The starting design was an antibody Fv set against a polyketide cyclase/dehydrase/lipid transport protein from Actinomycetes, covering a helix and the loops beside it.

Target sequence: MPRPYASGVIAAPADTVWAQLRAFNDLPSWHPALSHSELVEGVDGQVGAVRRLTMASGGDPFDEKLITLDDTVRTFTYTFTGANPFGVRRYLSTVRVSPITDTGETFVEWWAEYDADASQEEELNTTFADGVFGTGIKELREKLA

Starting design: VH: QVQLQESGPGLVKPSETLSLTCTVSGFSMFYLFFHWVRQAPGKGLEWLGVILINGSTYYNTPFTSRLTISVDTSKNQFSLKLSSVTAADTAVYYCARGPDIGMEHWGQGTLVTVSS VL: EIVLTQSPDFQSVTPKEKVTITCRASQSVYSDLHWYQQKPDQSPKLLIKHASTLQSGIPSRFSGSGSGTDFTLTINSLEAEDAATYYCQQDFKRRETFGQGTKLEIK

A model of the two together, with the target as the first chain:
């Protein structure tokens, strides 16, 4: 099972970082891959919320649904609810935010699990780990530090 | 797959504006970062700045008052303007791009000479 | 600003020798350090990303190691075609920087 993963340290308190990440419909304000997000179902930051995203590079909008959100461990998960620009199936992505008590900084982890044809896995893993997760963590670092 | 090509005048007079365009063929939704790097004759690589596909820019500190990088996604182009040039701006100028981790693709470079 | 200092600036080497090039960052860049090769009259080429990940098509004699502030590029058995200038580069911060370069010449 493919499991693309990225992590990084942000020089900001964990609650500050978590507040940005848990604002589910606010993704385009900090992630450069997205140009638009519209909440099409549910309440932002609550389980069941569906965001409709448009890539900055163009293409058809696609929907992501918030599946779990736990403020006590600063973790949420989300999935695609229809066609997606990556062509993956059974996609579940996780964001986890952890305080580094020694420094007051924050450790952010972002990963996914998905199903796709084996021939696509190497390219998809790089796309998610570097292009989606790693890029997002670095932009948060720039915005919140 | 992805190819980059710099274009623009090879000779610029002192105090004028150096203007270059990078044309990108082949497009990936996750190659969001478009860089300009230069190399003066016999010298090392100098990072000038980056533009993200959403228009956000980050410039190397010495150039913040003179440098403008822009992107035109409808033409698959991004551009560099460097104002008030001197002989010290004579260099080979490269455009480069990547998915945020290293610069995977580079243009061939274009020499710009600043001279009267 | 994160300053990257390479060592040595220049080295004259014999084929088949092991060559080590270092890069020291003025502050931690974690593993966000990359290595490039530039042959005369050519564009730079990415060799290693994330300190140690060898790029596709790059010979296995090249390797990278380190994290934080101290990084090493190693060429385990130098070939004549490896005569080039090598640069480290960080993108931990959006304002990125290159090291000053290390020129390798073959005796």
């Amino acid at each position: 099972m493919p499991r693309p993963y990225a992590s990084g340290v942000i020089a900001a308190p964990a609650d500050t970082v978590w507040a940005q990440l848990r604002a589910f419909n606010d993704l385009p304000s900090w992630h450069p891959a997205l140009s638009h997000s519209e909440l099409v179902e549910g309440v932002d930051g609550q389980v069941g919320a569906v965001r409709r995203l448009t890539m900055a590079s163009g293409g058809d909008p696609f929907d992501e649904k918030l599946i779990t959100l736990d403020d006590t461990v600063r973790t949420f998960t989300y999935t695609f609810t229809g066609a997606n620009p990556f062509g993956v199936r059974r996609y579940l992505s996780t964001v986890r935010v952890s305080p580094i008590t020694d420094t007051g900084e924050t450790f952010v982890e972002w990963w996914a699990e998905y199903d796709a044809d084996a021939s696509q896995e190497e390219e998809l893993n790089t796309t998610f780990a570097d292009g989606v997760f790693g890029t997002g963590i670095k932009e948060l670092r720039e915005k919140l530090a | 797959q992805v190819q980059l090509q710099e274009s623009g005048p090879g000779l610029v007079k002192p105090s004028e504006t150096l203007s270059l365009t990078c044309t990108v063929s082949g497009f990936s939704m996750f190659y969001l970062f478009f860089h300009w790097v230069r190399q003066a004759p016999g010298k090392g690589l100098e990072w000038l700045g980056v533009i993200l596909i959403n228009g956000s820019t980050y410039y190397n500190t010495p150039f913040t008052s003179r440098l403008t990088i822009s992107v035109d996604t409808s033409k698959n182009q991004f551009s560099l303007k460097l104002s008030s040039v001197t002989a010290a701006d004579t260099a080979v100028y490269y455009c480069a791009r990547g998915p945020d981790i290293g610069m995977e693709h580079w243009g061939q470079g274009t020499l710009v000479t600043v001279s009267s | 600003e994160i300053v990257l200092t390479q060592s040595p600036d220049f080295q004259s080497v014999t084929p088949k020798e092991k060559v080590t090039i270092t890069c020291r960052a003025s502050q931690s860049v974690y593993s966000d350090l990359h290595w490039y090769q530039q042959k005369p009259d050519q564009s730079p080429k990415l060799l290693i990303k994330h300190a140690s990940t060898l790029q596709s098509g790059i010979p296995s004699r090249f390797s990278g190691s380190g994290s934080g502030t101290d990084f090493t590029l190693t060429i385990n058995s130098l070939e004549a075609e490896d005569a080039a200038t090598y640069y480290c580069q960080q993108d931990f911060k959006r304002r990125e920087t290159f090291g000053q370069g290390t020129k390798l010449e073959i005796k």

Numbering runs sequentially along each chain. Binder residues are marked VH or VL, and unmarked residues are the target's. VH Met29 and VH Phe30 lay on a nonpolar patch around Met55 and Phe86, while VH Leu32 covered Pro32 and Ala33. Along the helix, VH Asp100 met Thr135, and VL formed salt bridges with Asp130, Lys138, Glu139 and Arg141. All structures and outcomes here were computed rather than measured. Each trial was built on, and compared with, the best design so far, called the reference.

Trial 1 combined VH N54M and VL Y30W, whose original side chains rested on Pro32 and Val9, respectively. With this pair, predicted binding got much worse. The variant could not be placed reliably on the target, leaving no contacts to explain the loss.

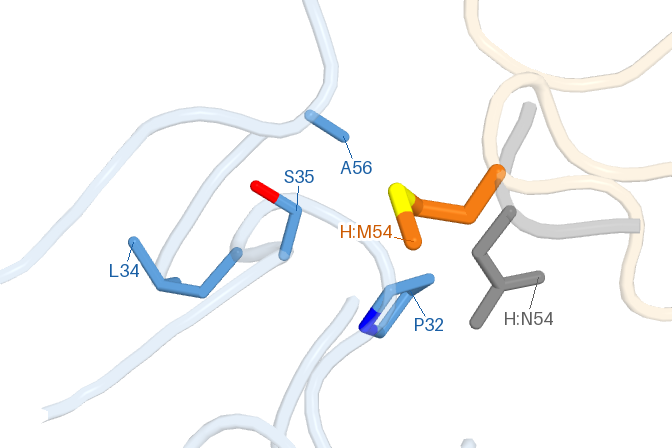
VH N54M near Pro32, Leu34, Ser35 and Ala56, with the old side chain gray, the new one orange and target residues blue. Dashes in these pictures mark polar contacts in a single prediction; only those that persist from model to model count as bonds in the text.

Trial 2 made VH M29L, L32I and D100A. The methionine had touched Met55, Pro85 and Phe86, the leucine Pro32 and Ala33, and the aspartate had hydrogen-bonded to Thr135 and, through its backbone, Lys138. Modelled engagement of the target intensified greatly, and this variant became the reference. VH Leu29 kept Met55 and Phe86, VH Ile32 kept Pro32 and Ala33, and VH Ala100 sat against Thr135 and Lys138. Alanine may have avoided the cost of burying a charge, though no substitution could be credited alone.

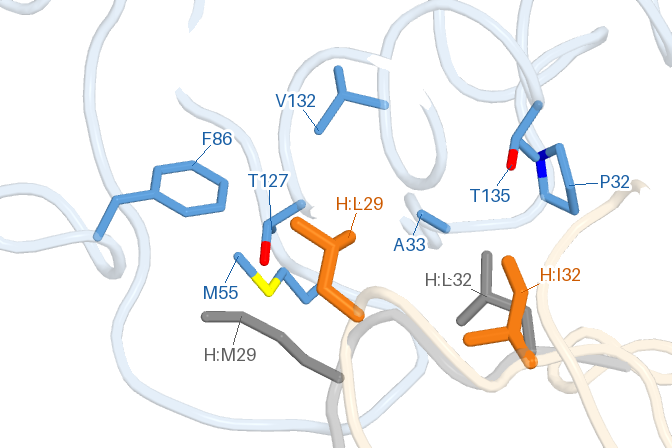
VH M29L and L32I among Pro32, Ala33, Met55 and Phe86.

Trial 3 introduced VH I32P, over Pro32 and Ala33, with VL F92Y and R94Y. VL Phe92 had leaned on Arg141, while VL Arg94 paired with Glu139 and contacted Glu142. The predicted complex was much weaker. VH Pro32 only grazed Thr135, VL Tyr92 stayed on Arg141, and VL Tyr94 offered Glu139 a hydrogen bond in place of a salt bridge. Lost loop packing and lost charge pairing, including that of VL Asp91 with Lys138, were plausible causes.

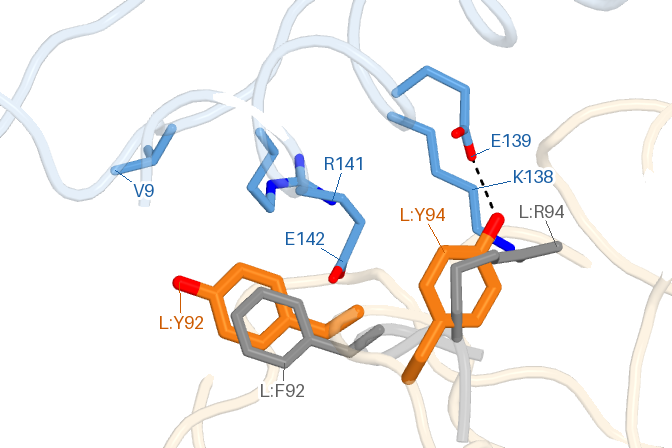
VL R94Y and F92Y beside Lys138, Glu139, Arg141 and Glu142.

Trial 4 joined VH I32V and N54T, both at positions touching Pro32, with VL K93S, where lysine had brushed Glu142. The variant's predicted affinity was far below the reference's. VH Val32 no longer reached Ala33, VH Thr54 scarcely met Pro32, and VL Ser93 had no lasting partner. Thinner coverage of the Pro32 loop probably contributed.

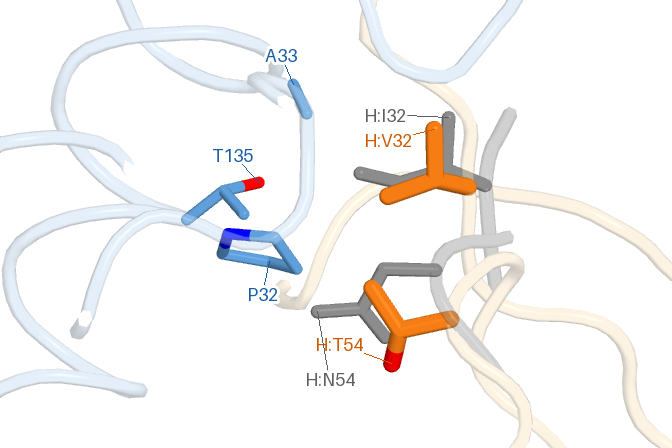
VH I32V and N54T with Pro32, Ala33 and Thr135.

Trial 5 paired VH I53N with VL Y30I. The old isoleucine had rested on Ser57, and the tyrosine had skimmed Val9 and Glu105. In this variant, the modelled interaction was greatly weakened. VH Asn53 kept only faint contact with Ser57, and VL Ile30 just reached Arg141. Exchanging nonpolar packing for a polar amide at VH 53 may have been costly.

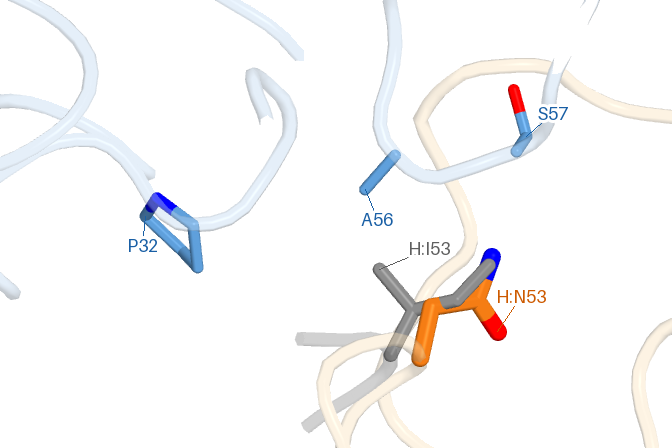
VH I53N near Pro32, Ala56 and Ser57.

Trial 6 tested VH S56R, at a serine with no consistent target contact. The model estimated that binding was essentially unchanged, so the reference was retained. The arginine reached Ser29, Trp30 and Glu139, apparently too loosely to matter.

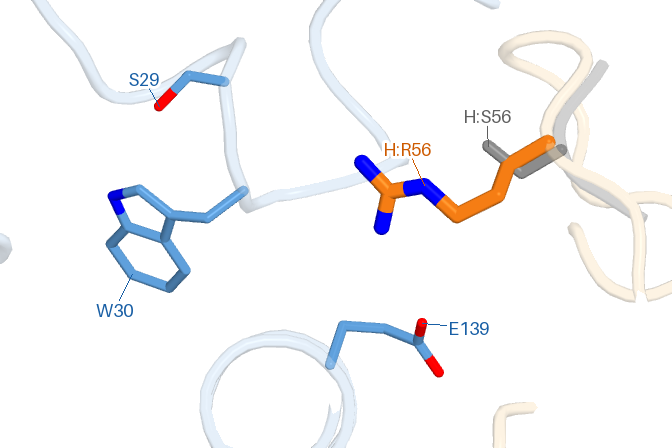
VH S56R with Ser29, Trp30 and Glu139.

Trial 7 combined VH E104P, at a position without a stable target partner, and VL F92Y, against Arg141. Here predicted binding got better, and both substitutions were carried forward. VH Pro104 likewise lacked a partner and VL Tyr92 remained on Arg141, so local contacts did not explain the gain. Elsewhere, VH Phe30 gained packing with Ala33, Met55 and Phe86, perhaps reflecting a small change in seating.

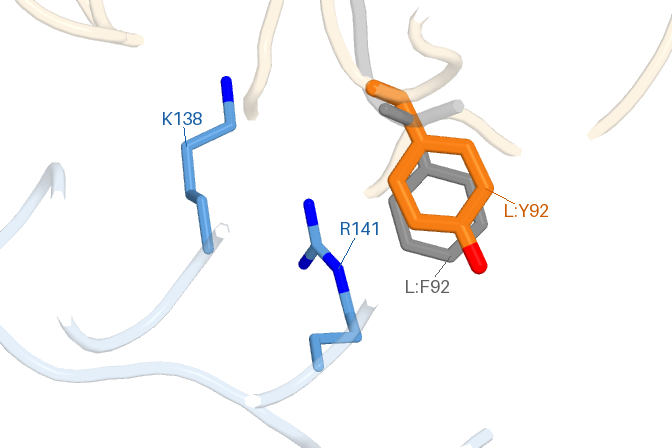
VL F92Y beside Lys138 and Arg141.

Trial 8 made VH I53P and VL D32L. The isoleucine had covered Ala56 and Ser57, and the aspartate had formed salt bridges with Lys138 and Arg141. Predicted engagement waned sharply, and no dependable binding arrangement emerged. Leucine cannot pair with those charges and proline may have distorted its loop, but these were only chemical inferences.

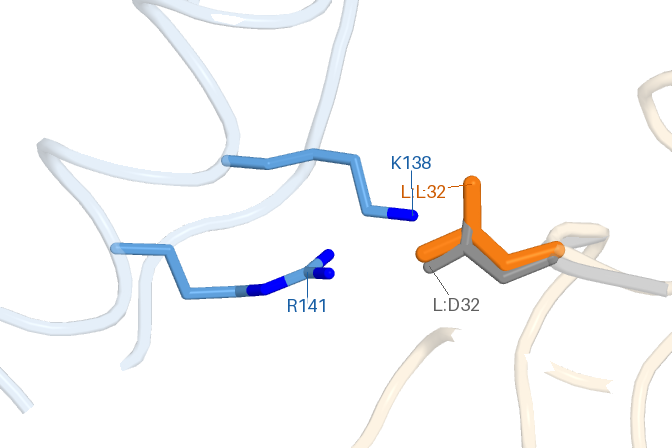
VL D32L near Lys138 and Arg141, with the variant laid onto the earlier design's pose.

Trial 9 introduced VL D32A and D91Q. Both aspartates had paired with Lys138, and VL Asp32 with Arg141 as well. The computed complex was weaker. VL Ala32 made no persistent contact, and VL Gln91 kept only a backbone hydrogen bond to Lys138. The helix's basic residues seemed to prefer acidic partners.

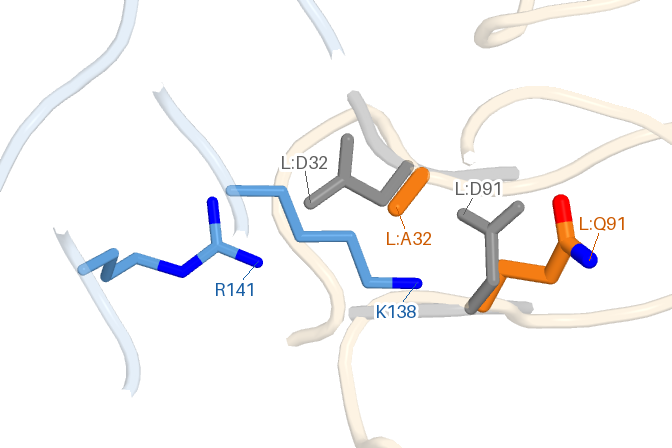
VL D91Q and D32A facing Lys138 and Arg141.

Trial 10 tested VH Y31E, where tyrosine had lightly touched Thr126 and Gly131. Expected affinity was lower than the reference's. The glutamate found no steady partner, VH Ala100 lost some contact with Thr135 and Lys138, and VH Ile101 left Gly134. The ring may have supported the neighbouring binder loop, or a negative charge may have been unwelcome near Asp130.

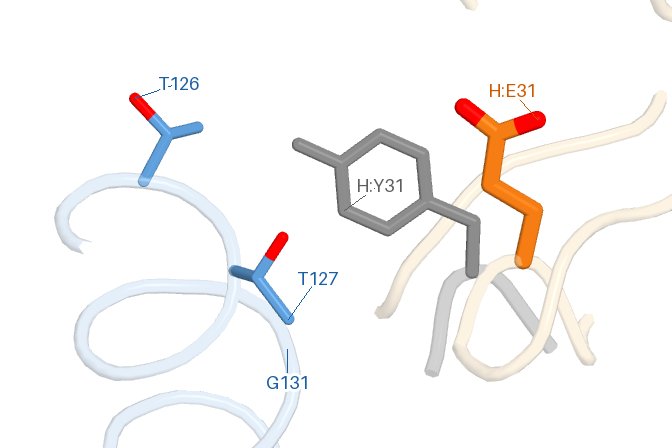
VH Y31E near Thr126, Thr127 and Gly131.

Trial 11 made VL K49Y, Y92A and R94G. The lysine had paired with Asp130, the tyrosine had lain on Arg141, and the arginine had bridged to Glu139 while touching Glu142. The predicted interaction was severely weakened. VL Tyr49 and VL Ala92 made only glancing contacts, and VL Gly94 offered just a backbone hydrogen bond to Glu142. Removing salt bridges and aromatic packing together probably accounted for the drop.

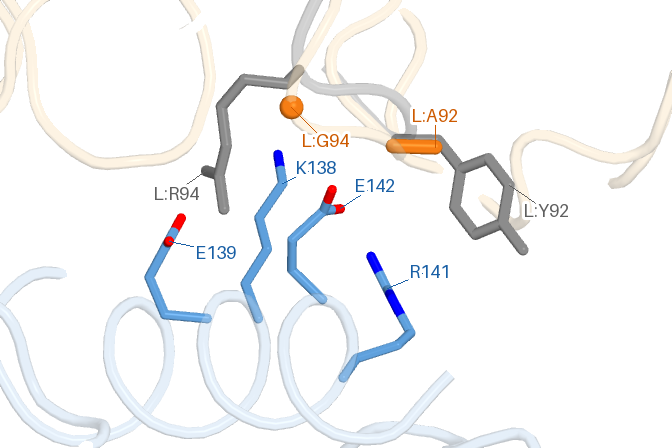
VL Y92A and R94G with Lys138, Glu139, Arg141 and Glu142.

Trial 12 combined VH I32Y, over Pro32 and Ala33, with VH I53G, over Ala56 and Ser57. The model estimated that they diminished binding greatly. VH Tyr32 kept the old contacts, added Thr135 and hydrogen-bonded to the Gly131 backbone, whereas VH Gly53 lost hold of the target. Either that loss outweighed the additions, or the larger ring fitted poorly despite them.

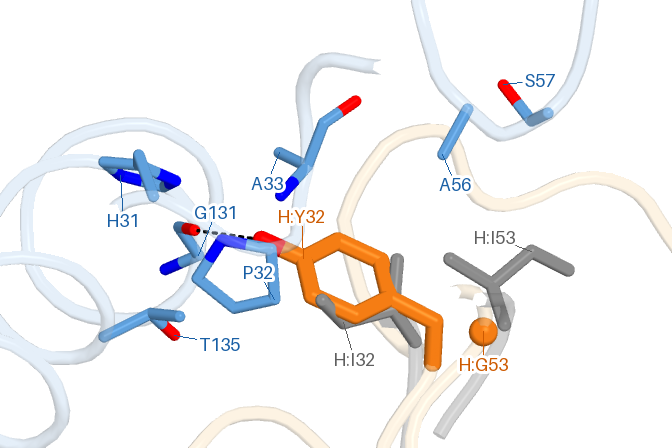
VH I32Y and I53G among Pro32, Ala33, Ala56, Ser57, Gly131 and Thr135.

Trial 13 made VH L29M and A100S. The leucine had touched Met55 and Pro85, and the alanine Thr135 and Lys138. With these substitutions, predicted binding got worse. VH Met29 contacted Met55 and Phe86, while VH Ser100 hydrogen-bonded to Thr135 but no longer packed against Lys138. This resembled the starting aspartate and suggested a nonpolar preference at VH 100, although the two positions were never varied separately.

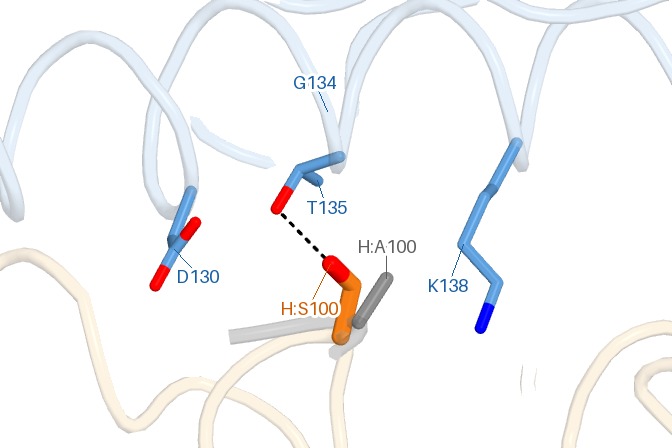
VH A100S beside Asp130, Gly134, Thr135 and Lys138.

Trial 14 tested VL Y30R, where tyrosine had only skimmed Val9 and Glu105. Modelled engagement intensified, and the variant became the reference. The arginine lay against Val9, hydrogen-bonded to its backbone and formed a salt bridge with Glu105. These contacts apparently outweighed the nearby positive charge of Arg141.

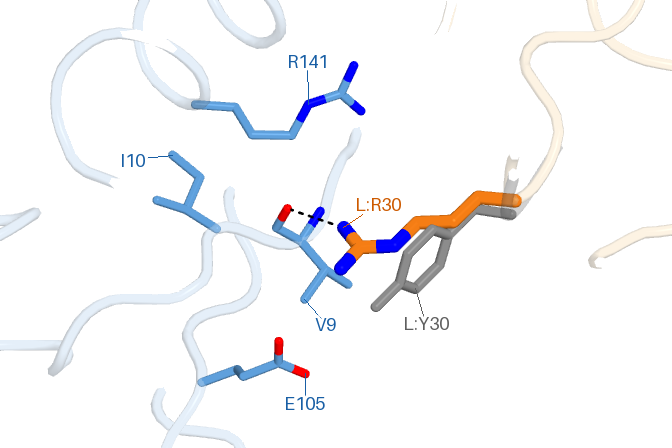
VL Y30R with Val9, Ile10, Glu105 and Arg141.

The best design overall carried VH M29L, L32I, D100A and E104P with VL Y30R and F92Y. It was predicted to bind far better than the start, with a confidently modelled interface.

Final design: VH: QVQLQESGPGLVKPSETLSLTCTVSGFSLFYIFFHWVRQAPGKGLEWLGVILINGSTYYNTPFTSRLTISVDTSKNQFSLKLSSVTAADTAVYYCARGPAIGMPHWGQGTLVTVSS VL: EIVLTQSPDFQSVTPKEKVTITCRASQSVRSDLHWYQQKPDQSPKLLIKHASTLQSGIPSRFSGSGSGTDFTLTINSLEAEDAATYYCQQDYKRRETFGQGTKLEIK

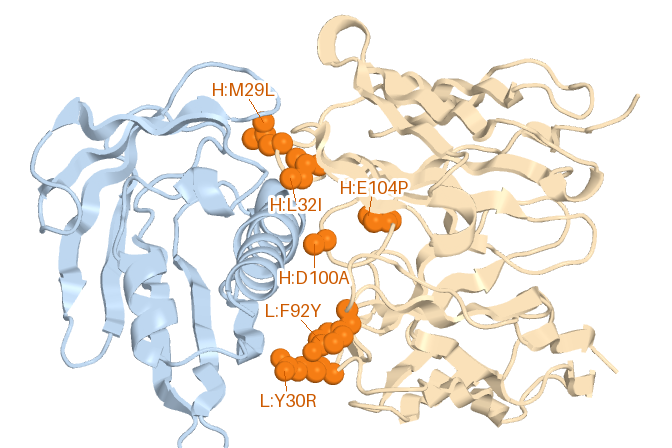
The whole final complex, with the target pale blue, the binder pale orange and side chains that differ from the start as orange spheres.

The predictions favored nonpolar VH side chains against the target's loops: leucine at VH 29 and phenylalanine at VH 30 on Met55 and Phe86, isoleucine at VH 32 on Pro32 and Ala33, and isoleucine at VH 53 by Ala56. Near the helix, they favored a small alanine at VH 100 and tyrosine over glutamate at VH 31. In VL they favored complementary charges, with aspartates at VL 32 and 91 for the Lys138 and Arg141 patch, lysine at VL 49 for Asp130, arginine at VL 94 for Glu139 and Glu142, and arginine at VL 30 for Glu105. An aromatic ring at VL 92 covered Arg141.

The predictions disfavored variants that removed those salt bridges, put proline, valine or tyrosine at VH 32, or gave up isoleucine at VH 53. Of all these preferences, only those at VH 31 and VL 30 rested on single substitutions, and the rest were inferred from combined changes or modelled contacts.